Mutating a minibinder against an EfeO-type cupredoxin-like protein

The target is an EfeO-type cupredoxin-like domain-containing protein from Leucobacter.

Target sequence: MLAILLSVGLAGCAAGKPPVVPSDDDAKVAVTVRVVDNSFEPSEITIDAGQAVNWVFEGPSSEHDVVADDGSFVSELMRSGSYTHVFTDAGSFDYLCSTHPEMRGNVTVE

Starting binder sequence: DIRELERRLSLYDRVIELYRESGGRINFREYLSREEREEAIEILREKLEYLERQARSPAPSQIYRWIIELLRRVLEELERQ

Predicted structure:
Amino acid sequence: MLAILLSVGLAGCAAGKPPVVPSDDDAKVAVTVRVVDNSFEPSEITIDAGQAVNWVFEGPSSEHDVVADDGSFVSELMRSGSYTHVFTDAGSFDYLCSTHPEMRGNVTVE
Amino acid sequence: DIRELERRLSLYDRVIELYRESGGRINFREYLSREEREEAIEILREKLEYLERQARSPAPSQIYRWIIELLRRVLEELERQ
Repeated sequence: MLAILLSVGLAGCAAGKPPVVPSDDDAKVAVTVRVVDNSFEPSEITIDAGQAVNWVFEGPSSEHDVVADDGSFVSELMRSGSYTHVFTDAGSFDYLCSTHPEMRGNVTVE
Repeated sequence: DIRELERRLSLYDRVIELYRESGGRINFREYLSREEREEAIEILREKLEYLERQARSPAPSQIYRWIIELLRRVLEELERQ
């Protein structure tokens, strides 16, 4: 039972993206990051634990997502829209766009 | 040249989209010209080479590993056709 509920990095192992983590749409946003063809702007940010980051997908041409290296936040592919994640634990959180892996970003949580 | 990069990105995006929509069982000949398939092979090889160089740590993160595996599968399907 408990092991089934833990996302132990087996998701996406063979051929797939890790499971989408629902957006924290009710959170008060501390920082907005623009997602454009082909960068996260700004690509490196620092926030306090408990704060939320909002990624705004502006395209205009490509779909993008935000996929954390540890799977703790994973958005759908979007050409336009937004995705919000609350960071509860201090740490360093690298992420990328799954179809454009040269697009990398980092959230440092203090 | 920005226009060349945009065109190559557009082809790459289309190939990945086609592969995903098919569930990985695709005949690219139905969707892409021979020239487009040959160029897509080149683009994927270049991207894989870049990603593999970037991921030369002893154990790349799970995210890097599955992306490289995904792109290898797409390349294999293109080369098979």

All structures here are computed, and every effect on binding is a prediction drawn from the modelled interface rather than a measurement.

What happens if K47D reverses a charge in helix 2 of the starting binder? The mutation is predicted to destabilize the complex severely. K47 forms a salt bridge with target E102, whereas the aspartate variant cannot be placed on the target with confidence. A likely reason is that an attraction has given way to repulsion between two acids.

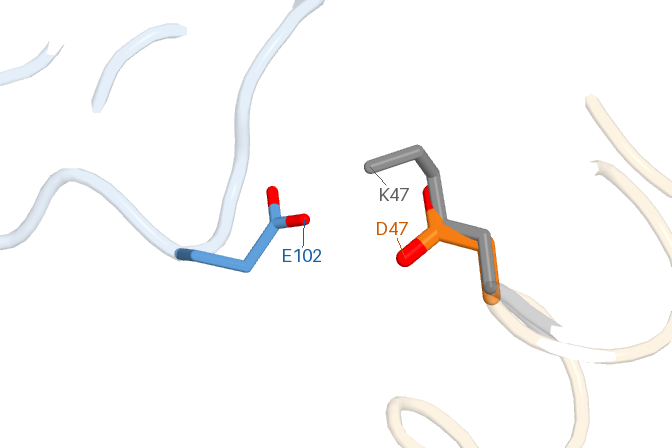
K47D laid onto the earlier design's pose near target E102, with the old side chain gray, the new one orange and the target blue. Dashes in these pictures mark polar contacts in a single prediction; a bond that most other predictions lack is treated as absent in the text.

How does the binder respond to three polar substitutions, L9T/I63R/W66K? It becomes a far poorer predicted binder, with no reliable docking. L9 in helix 1 only grazes the target, but in helix 3, I63 rests against target P18, V67, D69 and L96, and W66 covers target G16, K17, P18 and S98. Charging those two hydrophobic positions probably hurts, though the mutations cannot be judged separately.

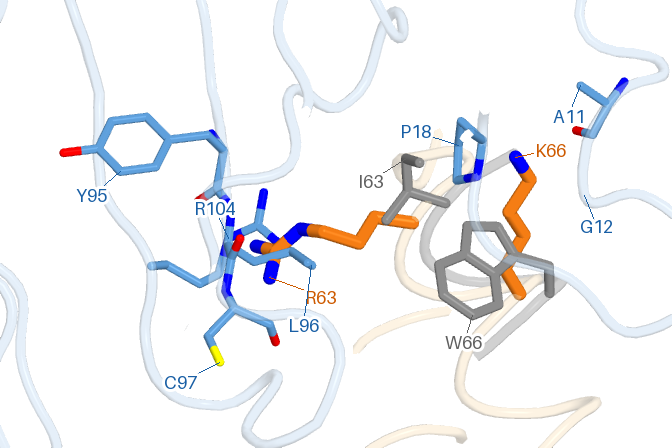
I63R and W66K laid onto the earlier design's pose, with target residues including P18, L96 and R104.

What about L9M/Y12E, both in helix 1? This pair is predicted to destabilize the complex greatly. L9 lightly brushes target N38, S62 and H100, while Y12 hydrogen bonds to the backbone of target T99. The variant's placement is uncertain. Glutamate lacks tyrosine's ring and hydroxyl, which may explain the result, although the methionine could contribute.

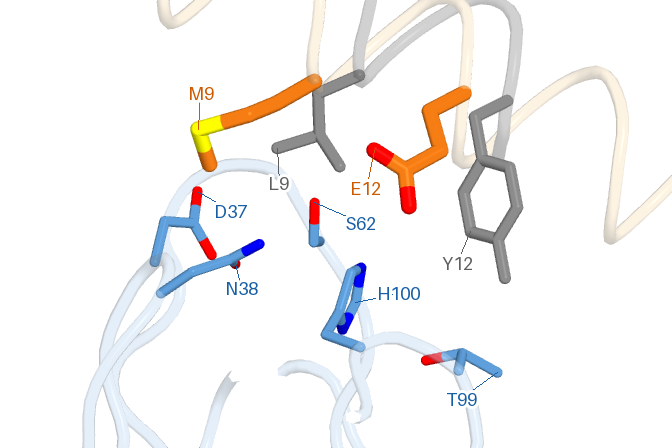
L9M and Y12E with target D37, N38, S62, T99 and H100.

Where does Q62V/W66D, in helix 3, take the design? The result is a much poorer predicted binder that finds no dependable position. Q62 has no lasting target contact, so suspicion falls on the loss of W66, whose broad ring lies along target G16 through P18. A small, charged aspartate is unlikely to replace that surface.

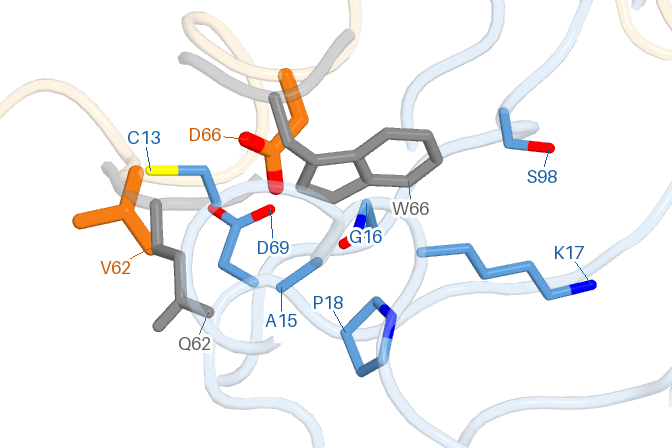
Q62V and W66D with target residues including G16, K17, P18, D69 and S98.

What does removing a hydroxyl with S61A do? Predicted binding is essentially unchanged. In the loop before helix 3, the serine only just reaches target D69, and alanine sits against that same residue. The hydroxyl seems dispensable in this setting, and the starting design remains the current lead.

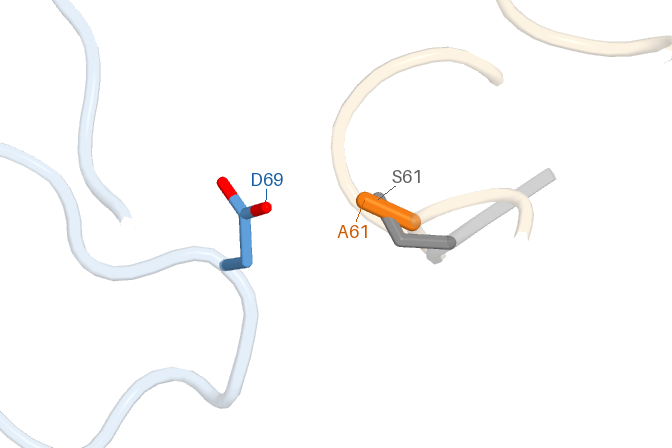
S61A beside target D69.

How does an uncharged side chain fare in K47V? It makes a far poorer predicted binder, with no trustworthy arrangement on the target. Valine cannot form lysine's salt bridge with target E102, but it brings no repelling charge either. Taken with K47D, this suggests that losing the lysine is costly in itself.

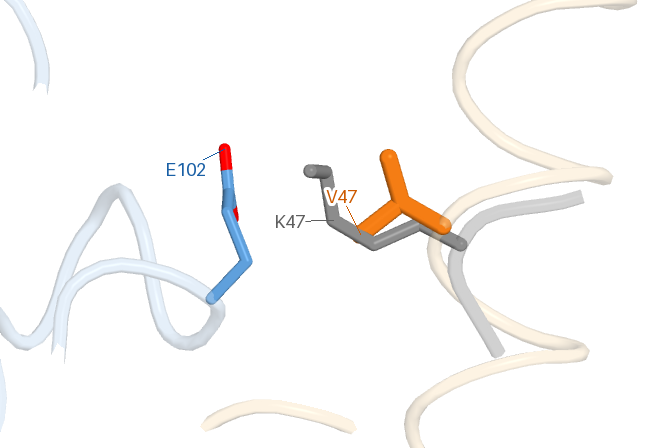
K47V near target E102.

What follows from S10A/Q62P, one mutation in helix 1 and the other at the start of helix 3? Together they are predicted to stabilize the complex, and this design becomes the current lead. Position 10 has no steady target contact either way, but P62 settles against target D69, which glutamine did not hold. Binder Y64 gains contact with target P101, while binder I67 loses target L96. Proline often suits a helix's first turn and alanine favors helices, so either could help.

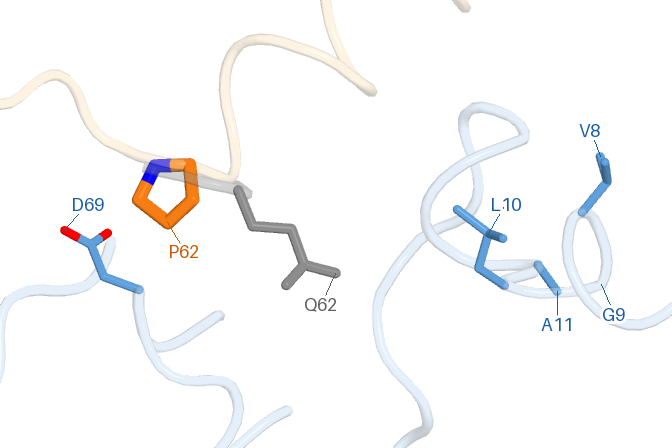
Q62P with target D69 and V8 through A11.

With A10 and P62 carried forward, does the extra methylene of D13E matter? It does, giving a poorer predicted binder. D13 in helix 1 hydrogen bonds to target S62 and H100. Glutamate keeps both partners and adds packing against H100, so the contacts do not explain the decline.

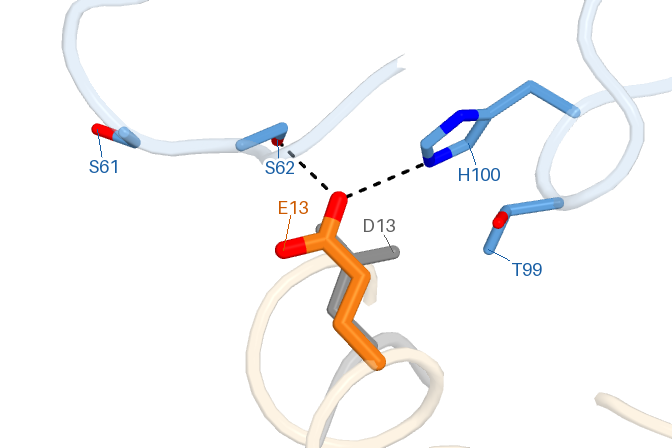
D13E with target S61, S62, T99 and H100.

What comes of putting an aromatic ring into helix 3 with I63Y? The change is predicted to destabilize the complex strongly. Tyrosine retains isoleucine's contacts with target P18, V67 and D69, but exchanges target L96 for A68. A hydrogen bond that binder S61 makes to target D69 in the current lead also disappears. The ring may be too bulky to fit without disturbing its neighbors.

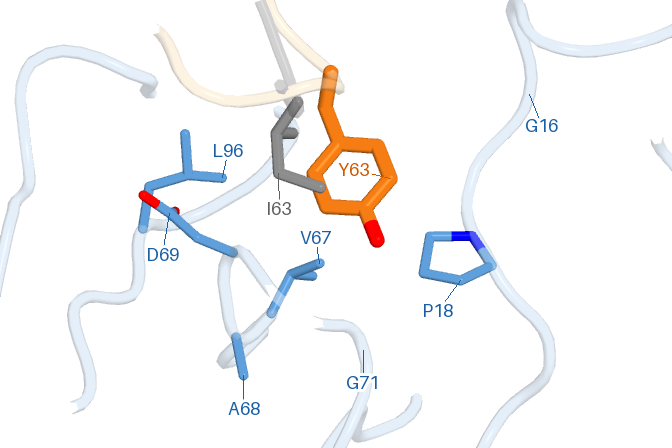
I63Y with target residues including P18, V67, A68, D69 and L96.

And what about a ring one turn further along, with I67F? This is a much poorer predicted binder than the current lead. I67 fits against target S98 and P101, while the phenylalanine variant has no clear binding position. Since both side chains are hydrophobic, size or shape is the likelier problem.

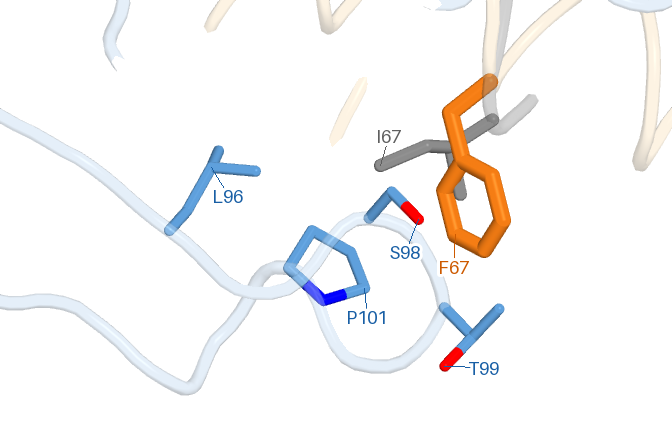
I67F with target L96, S98, T99 and P101.

How does helix 3 take P62K/E69F? The pair is predicted to destabilize the complex. Lysine gives up proline's contact with target D69, and binder position 69 merely skims target A15 before and after. Binder S61 gains packing against target D69, but binder I63 loses target P18, and binder Y64 loses target L96 and P101. The proline may help seat this helix, though its effect is not isolated.

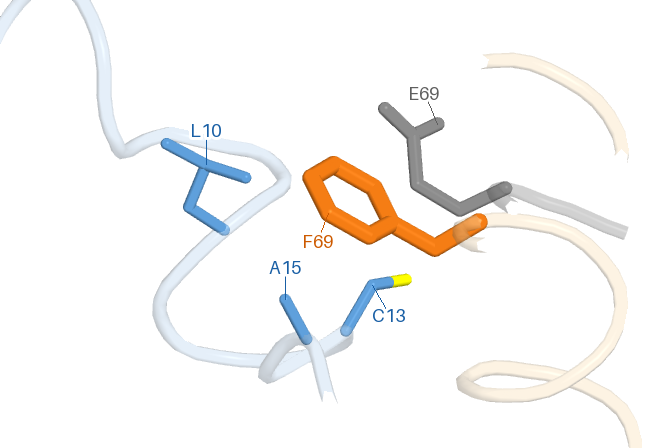
E69F with target L10, C13 and A15.

What happens when R20V shortens a side chain in helix 1? A far poorer predicted binder results, and its docking is unresolved. Arginine lies against target L77, a contact its long side chain can reach. Valine probably falls short, and its branching near the backbone is also less suited to a helix.

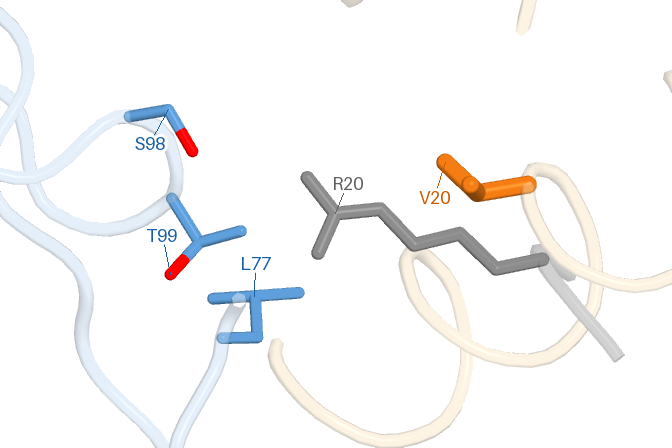
R20V with target L77, S98 and T99.

What is the combined effect of L51M/S61E/I67P? These mutations are predicted to destabilize the complex sharply, leaving no credible placement. In the current lead, L51 in helix 2 meets target P101, S61 hydrogen bonds to target D69, and I67 contacts target S98 and P101. Proline within helix 3 could break it, and glutamate could repel target D69, but the blame cannot be divided.

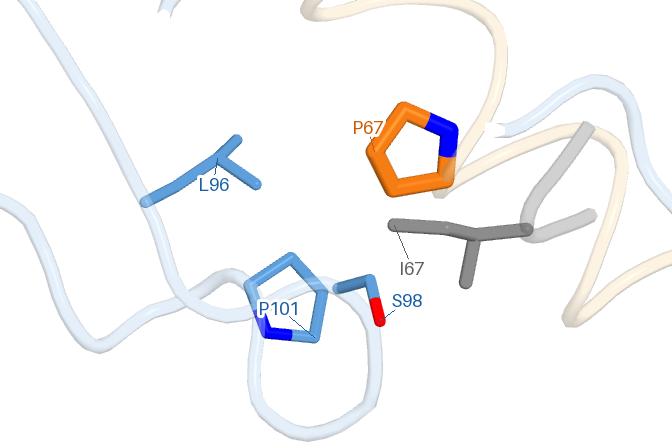
I67P with target L96, S98 and P101.

How does Y12R/L51I compare with the current lead? It is a much poorer predicted binder, too uncertainly placed to assign new contacts. The mutations replace the tyrosine that bonds to the backbone of target T99 and reshape the side chain against target P101. Both charged replacements for Y12 have now fared badly, which hints that its ring matters, though each came with another mutation.

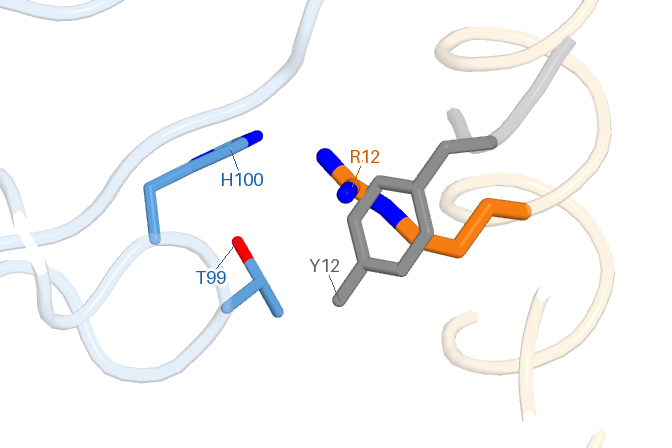
Y12R with target T99 and H100.

What if two side chains grow at once, in S61M/I67Y? This is predicted to destabilize the complex heavily, and no convincing bound arrangement emerges. Methionine cannot supply serine's hydroxyl to target D69, and tyrosine may crowd target S98 and P101. The latter reading agrees with I67F, where a ring alone was enough to do harm.

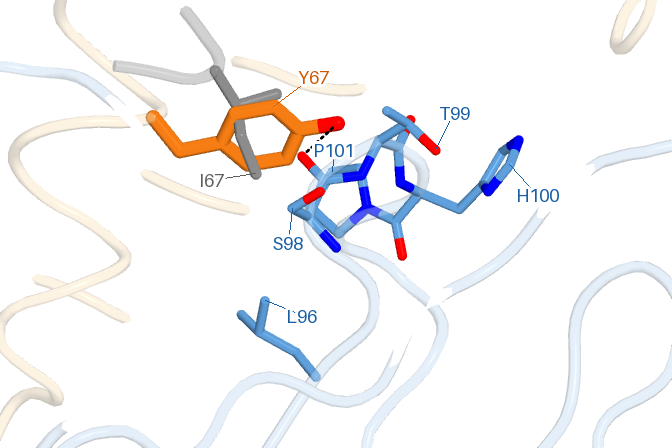
I67Y with target L96 and S98 through P101.

How does a small polar residue serve in R20N? The variant is a poorer predicted binder. Arginine's contact with target L77 goes, and asparagine finds no steady partner. Elsewhere, binder Y12 gains packing against target T99, while binder Y64 loses target P101. The setback is milder than with valine, but both suggest that this position needs arginine's reach or charge.

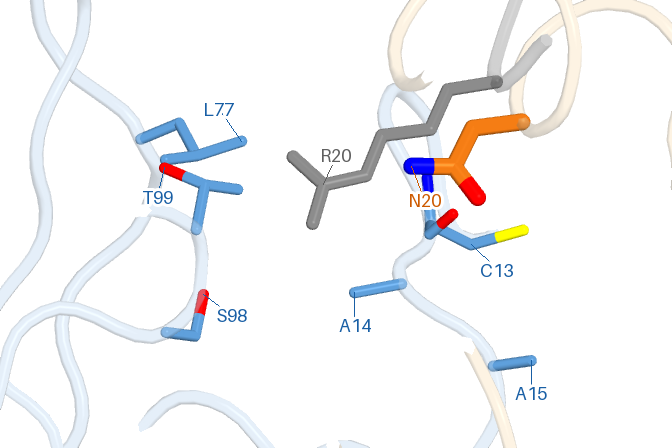
R20N with target residues including L77, S98 and T99.

What should we expect from L51V/R65F/I67A? The trio yields a far poorer predicted binder. V51 still meets target P101, F65 in helix 3 loses arginine's faint touch on target C13, and A67 scarcely reaches target S98 and P101. New packing of binder Y12 against target H100 and binder I16 against target T99 does not compensate. A gap left by the isoleucine is a plausible cause, though the other mutations may share in it.

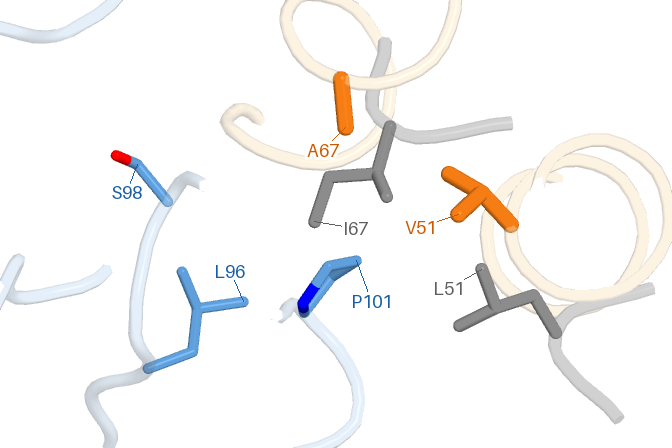
I67A and L51V with target L96, S98 and P101.

What does a neutral polar side chain bring in I63Q? This mutation is predicted to stabilize the complex greatly, and it joins the current lead. Glutamine preserves isoleucine's packing against target P18, V67 and L96 and adds hydrogen bonds to the backbone of target A68 and D69. Binder Y12 also gains contact with target H100. Glutamine's slim stem apparently fits where tyrosine's ring did not, while its amide satisfies backbone groups that isoleucine could not.

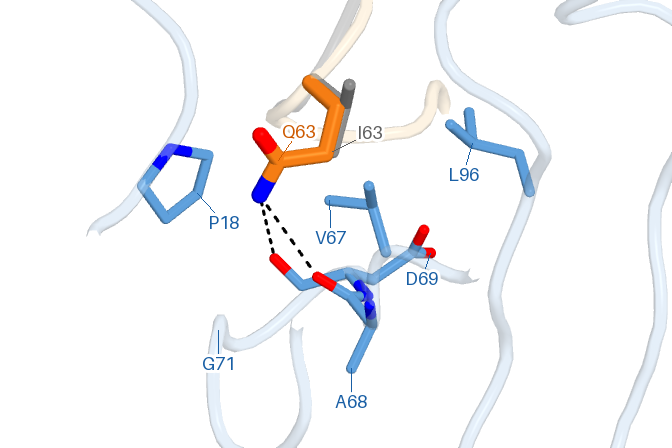
I63Q with target P18, V67, A68, D69, G71 and L96.

With Q63 in place, how does I26V/Y50W/A59R perform? It is a better predicted binder, and all three mutations are kept. The loop positions 26 and 59 make no sustained target contact before or after. In helix 2, Y50 lies against target E102, and the larger tryptophan covers both P101 and E102. That added surface is the most visible explanation, although the loop mutations may act indirectly.

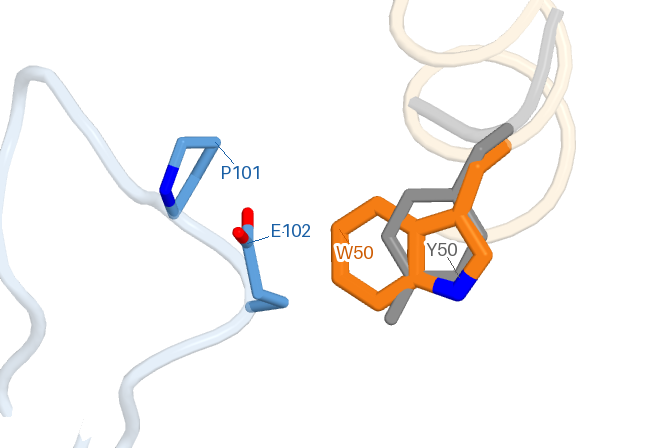
Y50W with target P101 and E102.

This design, carrying S10A/I26V/Y50W/A59R/Q62P/I63Q, is the best overall. It is a far better predicted binder than the start, and its interface is modelled with confidence.

Final binder sequence: DIRELERRLALYDRVIELYRESGGRVNFREYLSREEREEAIEILREKLEWLERQARSPRPSPQYRWIIELLRRVLEELERQ

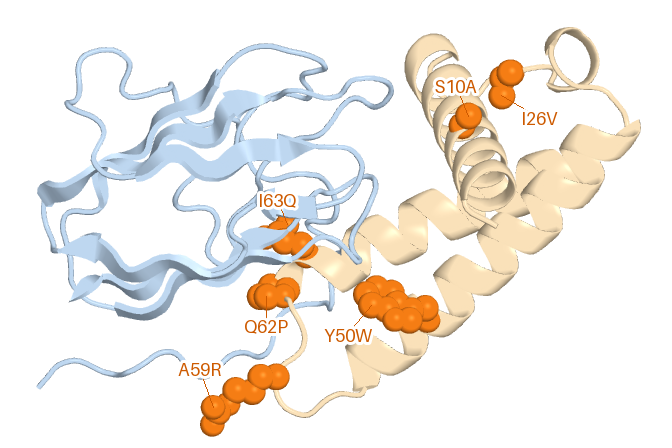
The whole final complex, with the target pale blue, the binder pale orange and the side chains that differ from the start as orange spheres.

What, then, does this target want from a binder? The predictions favor closely fitted aromatic and aliphatic side chains around the target loop from S98 to E102. Binder Y12 engages target T99 and H100, binder W50, L51 and I67 gather around target P101, and binder W66 spans target G16, K17 and S98. Polar partners flank this packing. They include a short acid at binder position 13 for target S62 and H100, lysine at 47 for target E102, and tyrosine at 64 for target R104. Binder R20 reaches target L77 and, in the final design, forms a salt bridge with target E63.

At the start of helix 3, the predictions most clearly favor glutamine at 63, which both packs and hydrogen bonds to the target backbone, with binder S61 and P62 alongside it at target D69. They disfavor aromatic rings at binder positions 63 and 67, a longer acid at 13, and shorter side chains without the positive charge at 20 and 47. Charged replacements for binder Y12 or W66, and alanine or proline at 67, also look best avoided, though that evidence comes only from combined mutations.